# Substitutions in a minibinder against the ribosomal protein S18 acetylase RimI-like enzyme

Target sequence: MQPATESAQPLIRTARASDAGGIARVHVESWVDAYAGLLPDAHLIRLRPQAQIASWDRRLASLAGRAGTLVAASEDEIVGFAHFGMSRDTQGHEESAGEVFMLYVATDWRDQGIGRSLLRHGFAALQLGGASGAEVWCLAENRAAIGFYQRLGGRRLPVARLERVGGADFPVIGYHWELPALQ

Starting binder sequence: RPSLAEAALAIALRMVRAKGDPDVRRRYDRLASTEFASDDDFFLAFMEFMRYFFGPDVMRGPPFR

Backbone model:
Amino acid sequence: MQPATESAQPLIRTARASDAGGIARVHVESWVDAYAGLLPDAHLIRLRPQAQIASWDRRLASLAGRAGTLVAASEDEIVGFAHFGMSRDTQGHEESAGEVFMLYVATDWRDQGIGRSLLRHGFAALQLGGASGAEVWCLAENRAAIGFYQRLGGRRLPVARLERVGGADFPVIGYHWELPALQ
Amino acid sequence: RPSLAEAALAIALRMVRAKGDPDVRRRYDRLASTEFASDDDFFLAFMEFMRYFFGPDVMRGPPFR
Repeated sequence: MQPATESAQPLIRTARASDAGGIARVHVESWVDAYAGLLPDAHLIRLRPQAQIASWDRRLASLAGRAGTLVAASEDEIVGFAHFGMSRDTQGHEESAGEVFMLYVATDWRDQGIGRSLLRHGFAALQLGGASGAEVWCLAENRAAIGFYQRLGGRRLPVARLERVGGADFPVIGYHWELPALQ
Repeated sequence: RPSLAEAALAIALRMVRAKGDPDVRRRYDRLASTEFASDDDFFLAFMEFMRYFFGPDVMRGPPFR
């Protein structure tokens, strides 16, 4: 027993270009977990090919892509990540709202405070960039995410959205924090 | 217990079969049979395959923690 006193907690840091593969692995893991319960087979046959490729290699090749991405790293292993930026739904409103677009933690590392830590650092980065608030959106049926955001003091936004996943629309709900938050 | 790569490929195979496009199936078979230098390289290639043939939103989901 021992060296565990030296924090076994993953380090939260800005993504580097070399993190693309580890981020992809956590992303695929989260997609596999979510997909098993969310997308009926009928929706799969309506999907269409597109020429767009949005790999983590390409995203992290730019300074902007790296600046909007945090990882949780245990030694050299990526065990979680967050991707964030300014909200895409600010239809000419004067308020600057940040948004965390993706927040994923590897299955074996969940419920150890990593999601909270990623979110806290993401909110700090958004505030540093000028955001006065931050929001997240999750599927209305995702009870684990809802509980997580509620426990972290997120205030439910009054309007639901539809998000297209696999060719079908699913209701999503939003949570909001005024920044600074999660200190 | 299947590995993450095996689980991802199994889900993708259902989508490839439902699509019924021989070109997509050939590219799936190539992905599934390629020996990658690392698991990370596989996952990058897998995401590229999925987004190219099924669109940029196919692997977009709501946040999970």

All structures and outcomes here were computed rather than measured, so every statement about binding is a prediction drawn from the score of a modelled interface.

## Helix 3 position 44 and accompanying sites

The binder substitution L44D scored below the starting design. L44, on helix 3, had rested against target A20, G21, A24 and D57, and the mutant could not be placed reliably on the target. Aspartate was probably a poor match for this patch, since it would bring a negative charge against small nonpolar residues and close to another carboxylate.

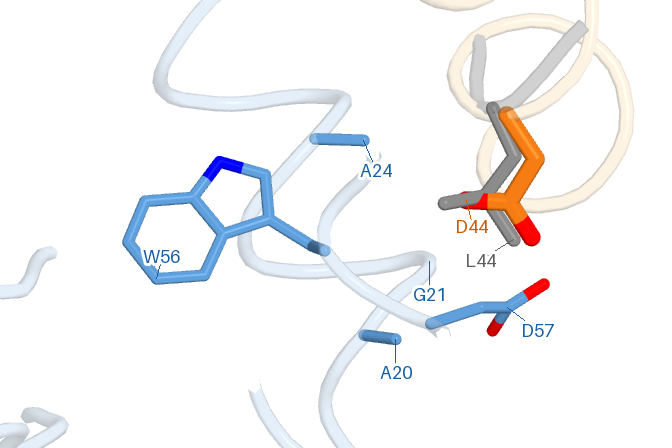
L44D laid onto the earlier pose near target A20, G21, A24 and D57, with the old side chain gray, the new one orange and target residues blue. Here and below, any dashes link polar atoms that lie close in one sampled model; a bond that most other predictions lack is treated as absent in the text.

The double mutant L44N/M59I also underperformed the starting design in silico, and its binding mode was uncertain. Besides making position 44 polar, it replaced a helix 4 methionine that had lain against target V28 and W31 and formed a backbone hydrogen bond to target H27. Either the lost leucine or the stiffer, β-branched isoleucine could have been responsible.

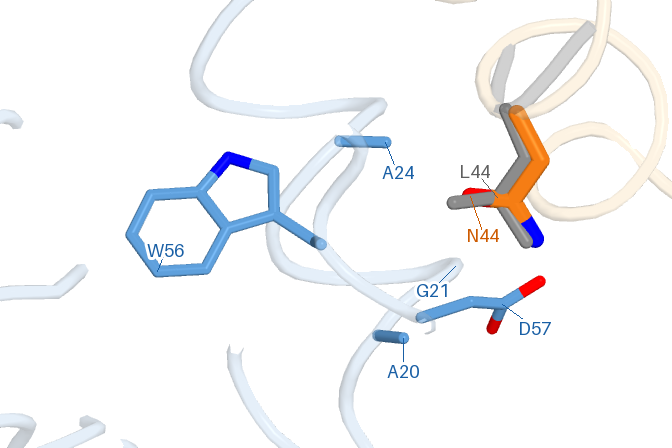
L44N laid onto the earlier pose, with target A20, G21, A24, W56 and D57.

Combining L44A, R51S and P63R gave a mutant that was inferior by the score and yielded no dependable complex. Alanine shortened the nonpolar side chain at position 44, and serine replaced an arginine that had hydrogen-bonded to the backbone of target A54. In the binder's C-terminal loop, a flexible, charged residue replaced the proline that had met target W137 and C138. The three effects could not be separated.

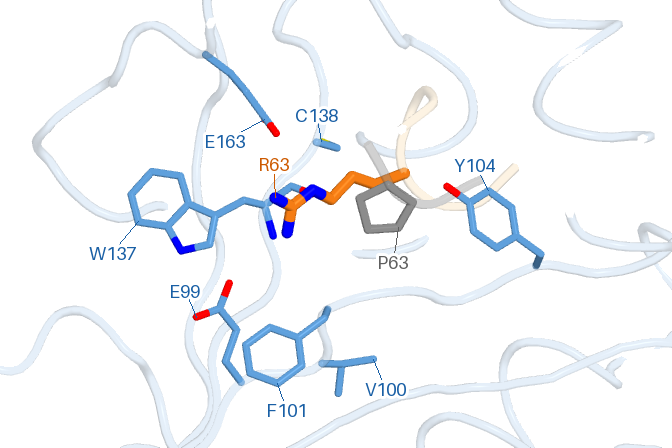
P63R with target F101, Y104, W137, C138 and E163.

## Helix 1 near target W31

M15Y was expected to hurt binding relative to the starting design, which was still the running best. The binder's M15 had contacted target W31 and L44, whereas the tyrosine mutant had no well-defined position on the target. Methionine can bend to fit between hydrophobic neighbours, and a rigid ring ending in a hydroxyl may have been harder to accommodate.

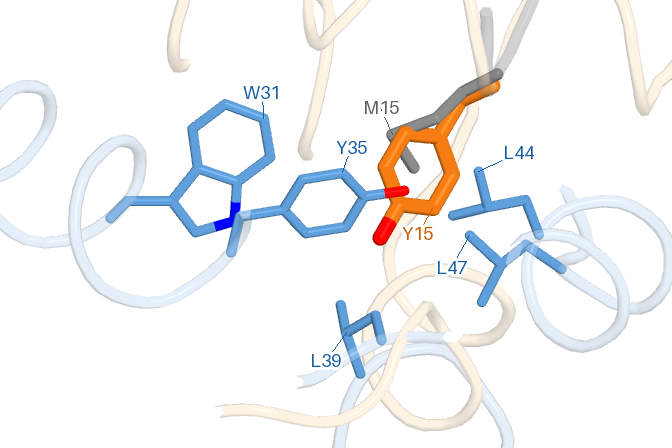
M15Y laid onto the earlier pose, with target W31, Y35, L39, L44 and L47.

## Helix 3 and the C-terminal segment

Y52R outperformed the starting design in silico and became the running best. Y52, on helix 3, had shared a backbone-to-backbone hydrogen bond with target Q50 and leaned on target A51 and I53, but R52 made no persistent target contact. The binder also lost the salt bridge from R14 to target D41, the contact of A18 with target I45, and the backbone hydrogen bond from G61 to target Y104. The contacts therefore did not explain the gain.

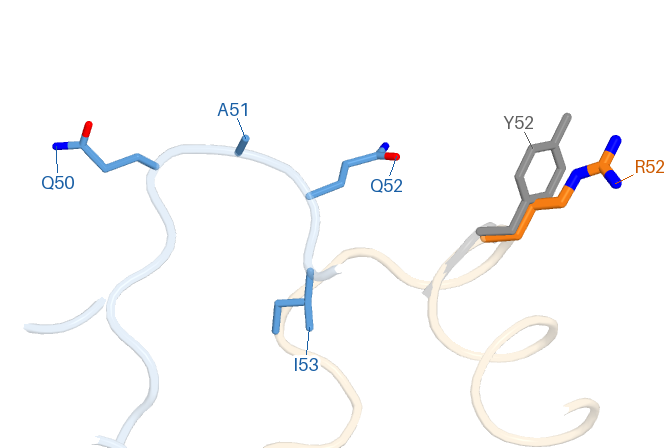
Y52R beside target Q50, A51, Q52 and I53.

Added to the Y52R design, M47F/P63L scored below the running best. M47 had been seated among target A24, H27, V28 and W56; phenylalanine kept H27 and W56 but exchanged A24 and V28 for target S55. P63, which lay against target F170 in the running best, became a leucine that only grazed target F101, W137, C138 and Y149. Elsewhere, binder R14 regained its salt bridge with target D41, while binder R60 approached the like-charged target R88. Poorer nonpolar packing at either substituted site may have contributed.

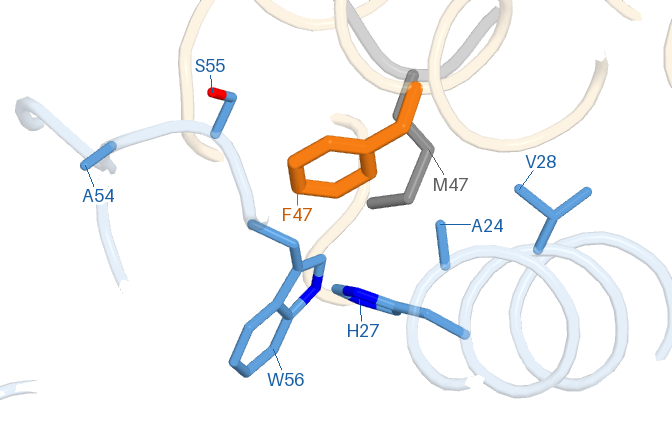
M47F among target A24, H27, V28, S55 and W56.

The L44A/F64W mutant was far inferior to the running best by the score, and no trustworthy complex emerged. Alanine removed most of the side chain that had covered target A20, G21 and A24. Tryptophan enlarged a loop residue that had only brushed target L139, E141 and N142. The leucine's closer contacts made its loss the more plausible cause, although this pair did not isolate it.

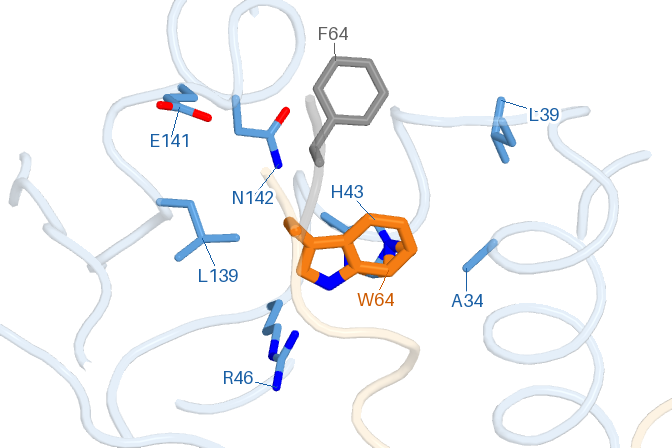
F64W with target A34, L39, L139, E141 and N142.

On its own, P63W underperformed the running best in silico. The proline's contact with target F170 gave way to tryptophan contacts with target S30, A34 and Y104. A larger side chain thus found new partners without benefit, perhaps because proline had usefully restricted the shape of the loop, a property that leucine and arginine also lack.

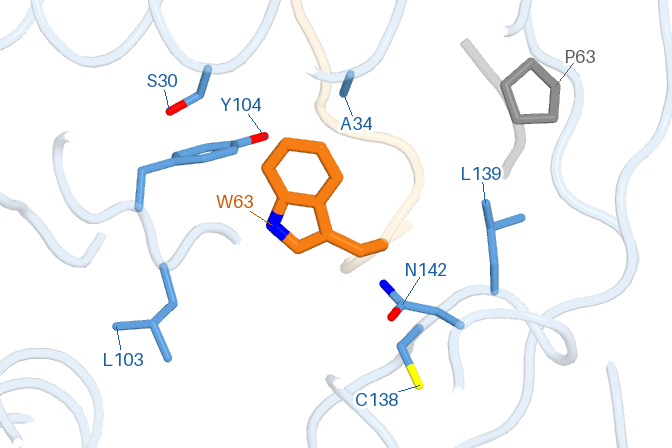
P63W with target S30, A34 and Y104, the old binder laid onto the new pose.

The helix 4 substitution M59V scored below the running best. M59 had fitted against target H27, V28 and W31, with a backbone hydrogen bond to H27. Valine instead met target I53 as the binder shifted, and binder M47 lost its contacts with target A24 and W56. A short, β-branched residue probably lacked the reach of methionine, an interpretation consistent with the earlier mutant containing M59I.

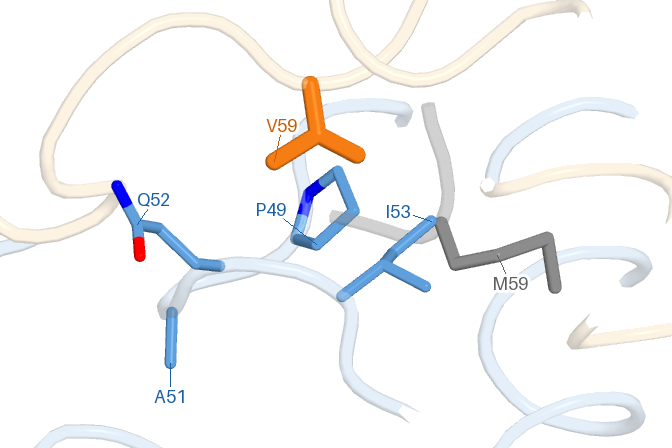
M59V with target P49, A51, Q52 and I53, the old binder laid onto the new pose.

## Interface margins on helices 1, 3 and 4

The triple mutant A7R/D40E/F53N was superior to the running best by the score, and all three substitutions were carried forward with Y52R. On helix 1, A7 had made glancing contact with target V32, and arginine extended this lightly to target D33. On helix 3, E40 kept the contact with target G21 but lost the salt bridge that D40 had formed with target R25. Position 53 had no lasting target contact before or after. The binder moved, and its G61 regained the backbone hydrogen bond to target Y104. A positive charge near target D33 may have been favourable, but no single substitution could be credited.

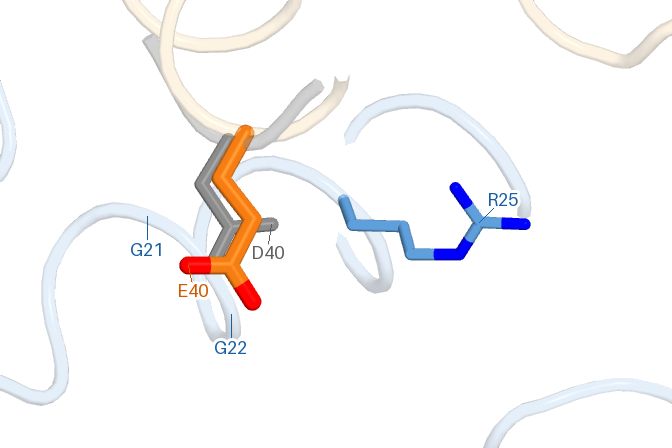
D40E beside target G21, G22 and R25.

A8V/F54N scored far below this new running best. Binder A8 had lain in loose contact with target V28, W31 and V32, and binder F54 had just reached target R46. The mutant could not be modelled in a reliable bound position, and such light contacts did little to explain so large a drop. Valine may have crowded the interface, or removing the aromatic ring may have unsettled the binder's own fold.

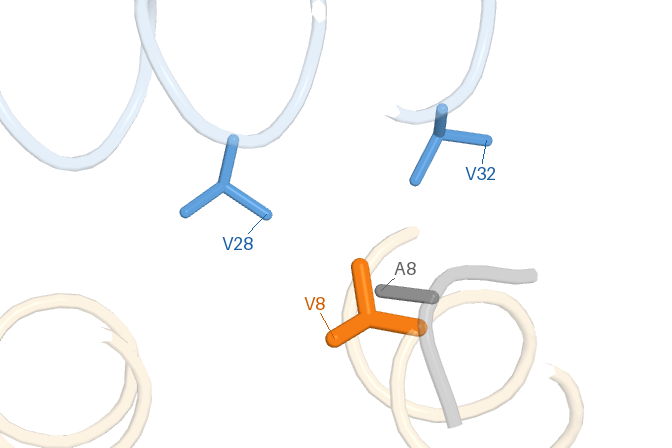
A8V facing target V28 and V32.

P56M, on helix 4, was expected to hurt binding greatly compared with the running best. Proline had sat against target Q52, whereas methionine reached target W31 in a displaced pose. Binder E40 and R51 gained contacts with target G22 and I53, respectively, but binder M59 lost its hydrogen bond to target H27 and its packing against H27 and V28. The new methionine may have competed with M59 for the surface around target W31.

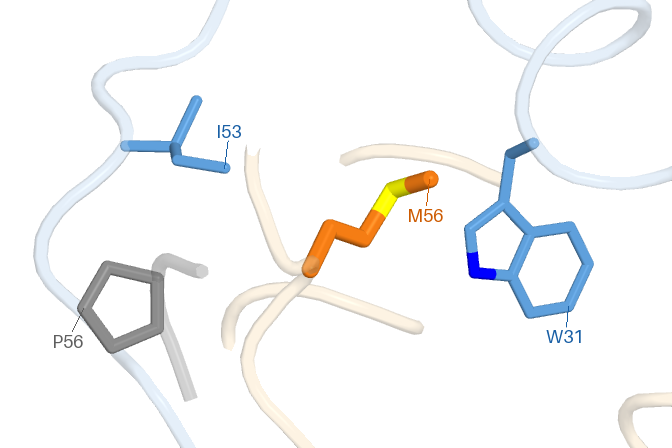
P56M with target W31 and I53, the old binder laid onto the new pose.

## The centre of helix 3

Together, L44A and M47F underperformed the running best in silico by a wide margin, leaving the binding mode unresolved. These residues, one helical turn apart, had covered a continuous stretch of the target: L44 met A20, G21 and A24, while M47 met A24, H27, V28 and W56. Added bulk at position 47 apparently could not make up for the volume removed at position 44.

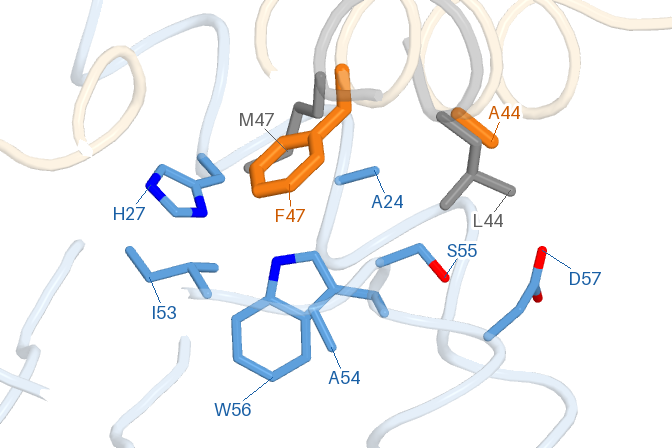
M47F and L44A with target A24, H27, S55, W56 and D57.

L44W scored far below the running best. Tryptophan retained the leucine's contacts with target A20 and A24, lost target G21 and reached target W56, and the binder changed position. Alanine and glycine let a partner helix approach closely, so the large indole may have disturbed that fit. Hydrophobic character alone did not appear sufficient at this position.

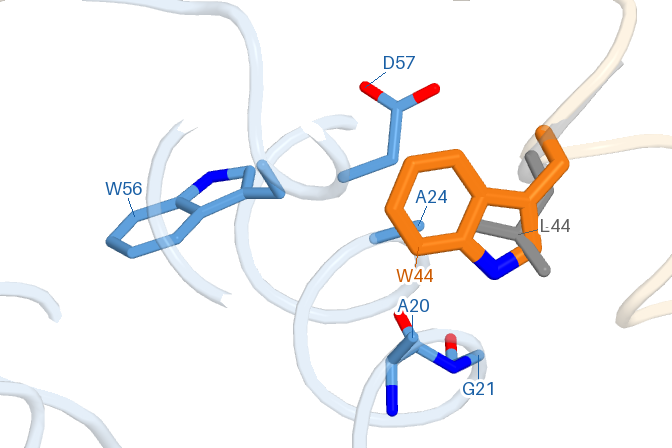
L44W with target A20, G21, A24, W56 and D57.

The acidic pair L44E/E48D was likewise far inferior by the score. E44 stayed against target A20 and A24, traded target G21 for W56, and formed hydrogen bonds to target S55 and the backbones of W56 and D57. It also brought its charge close to that of target D57. D48 settled against target S55, where E48 had only skimmed S55 and R58. The new hydrogen bonds probably failed to repay the repulsion and the cost of stripping water from a carboxylate, although E48D may have shared responsibility.

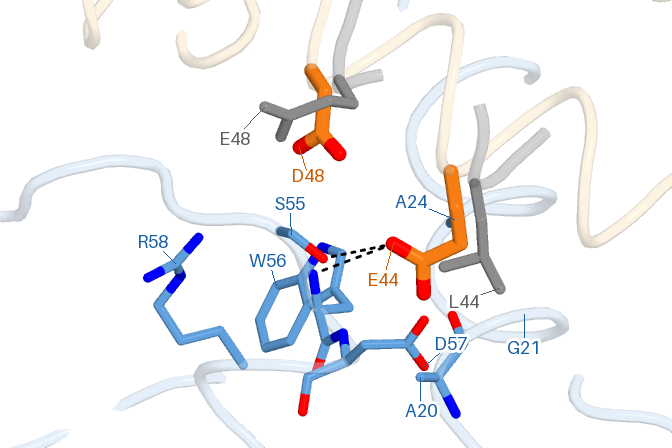
L44E and E48D with target A20, A24, S55, W56, D57 and R58.

## Contacts around target W31, V32 and A54

R7L scored far below the running best, and its placement on the target was uncertain. The binder's R7 had made only light contact with target V32 and D33, which by itself did not account for the size of the effect. Arginine can lay its aliphatic stem beside a valine while presenting a positive charge to an aspartate. Leucine offers only the nonpolar part, which suggested that length or charge mattered here.

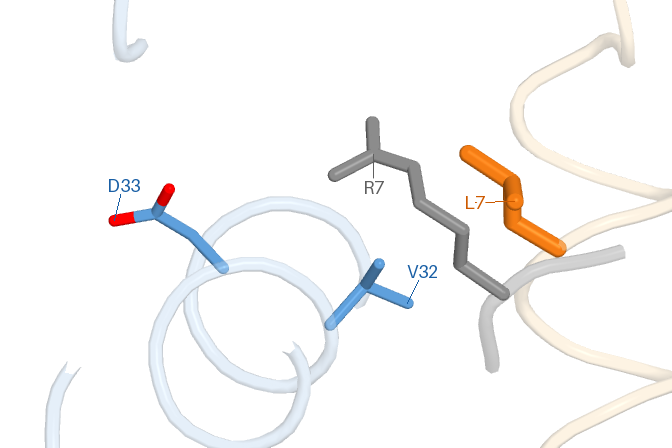
R7L beside target V32 and D33.

The R51D/V58G mutant outperformed the running best in silico, and both substitutions were kept. Binder R51 had been close to the like-charged target R58, whereas D51 nestled against target I53 and A54. On helix 4, G58 gave up the valine's contact with target R46 but preserved the backbone hydrogen bond to target W31. As the pose adjusted, binder R7 closed onto target V32, M59 lost its contact and hydrogen bond with target H27, and G61 lost its hydrogen bond to target Y104. Relief of charge repulsion was a plausible explanation, but the contribution of glycine was not tested separately.

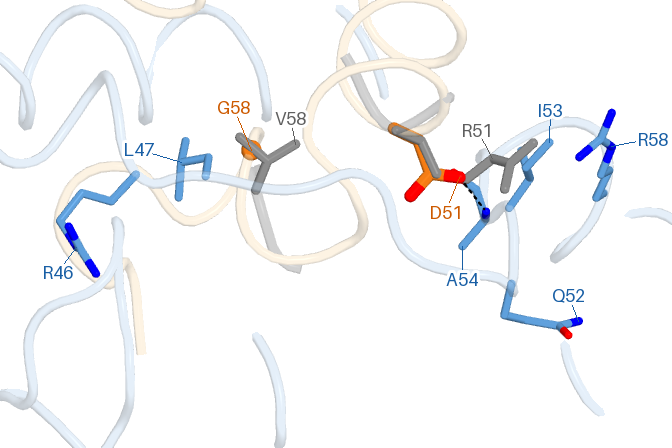
R51D and V58G with target R46, I53, A54 and R58.

## The interface as a whole

The best design overall carried A7R, D40E, R51D, Y52R, F53N and V58G. It scored far above the starting design, and its interface was predicted with confidence.

Final binder sequence: RPSLAERALAIALRMVRAKGDPDVRRRYDRLASTEFASDEDFFLAFMEFMDRNFGPDGMRGPPFR

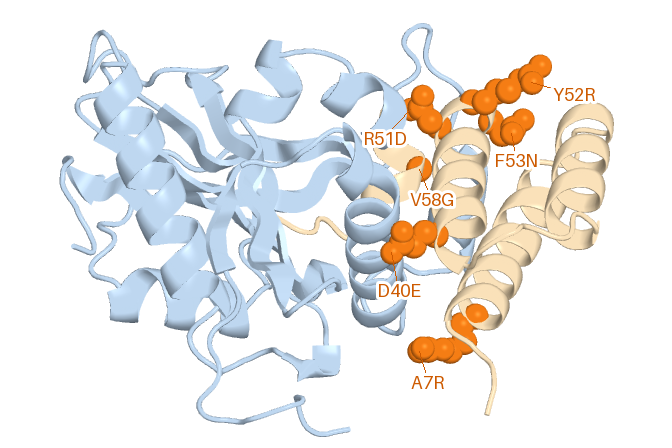
The final complex, with the target pale blue, the binder pale orange and the side chains that differ from the start as orange spheres.

The predictions favoured a binder that covered the target helix from A20 to Y35 with well-fitted nonpolar side chains. On binder helix 3, L44 lay over target A20, G21 and A24, and M47 reached target A24, H27, V28 and W56. Binder F43, F46 and M50 continued that surface towards target W31, which was also met by I11, M15 and M59. Leucine was preferred at position 44 and flexible methionine at positions 15 and 59. Methionine also appeared preferable at position 47, although it was replaced only in double mutants. The roles of I11, F43, F46 and M50 rested on modelled contacts alone.

Around this core, the predictions favoured arginine at binder positions 7 and 52 and proline at positions 56 and 63. Aspartate at position 51, in place of an arginine near target R58, was favoured in combination with glycine at binder position 58. The final model also paired binder E48 with target R58 and binder R60 with target E163 in salt bridges.

The predictions argued against acidic or very bulky residues at binder position 44, and every combination with alanine or asparagine there also scored lower. Tyrosine at position 15, valine at position 59 and leucine at position 7 were similarly disfavoured. New contacts or hydrogen bonds were not expected to help when they came at the expense of the central nonpolar fit.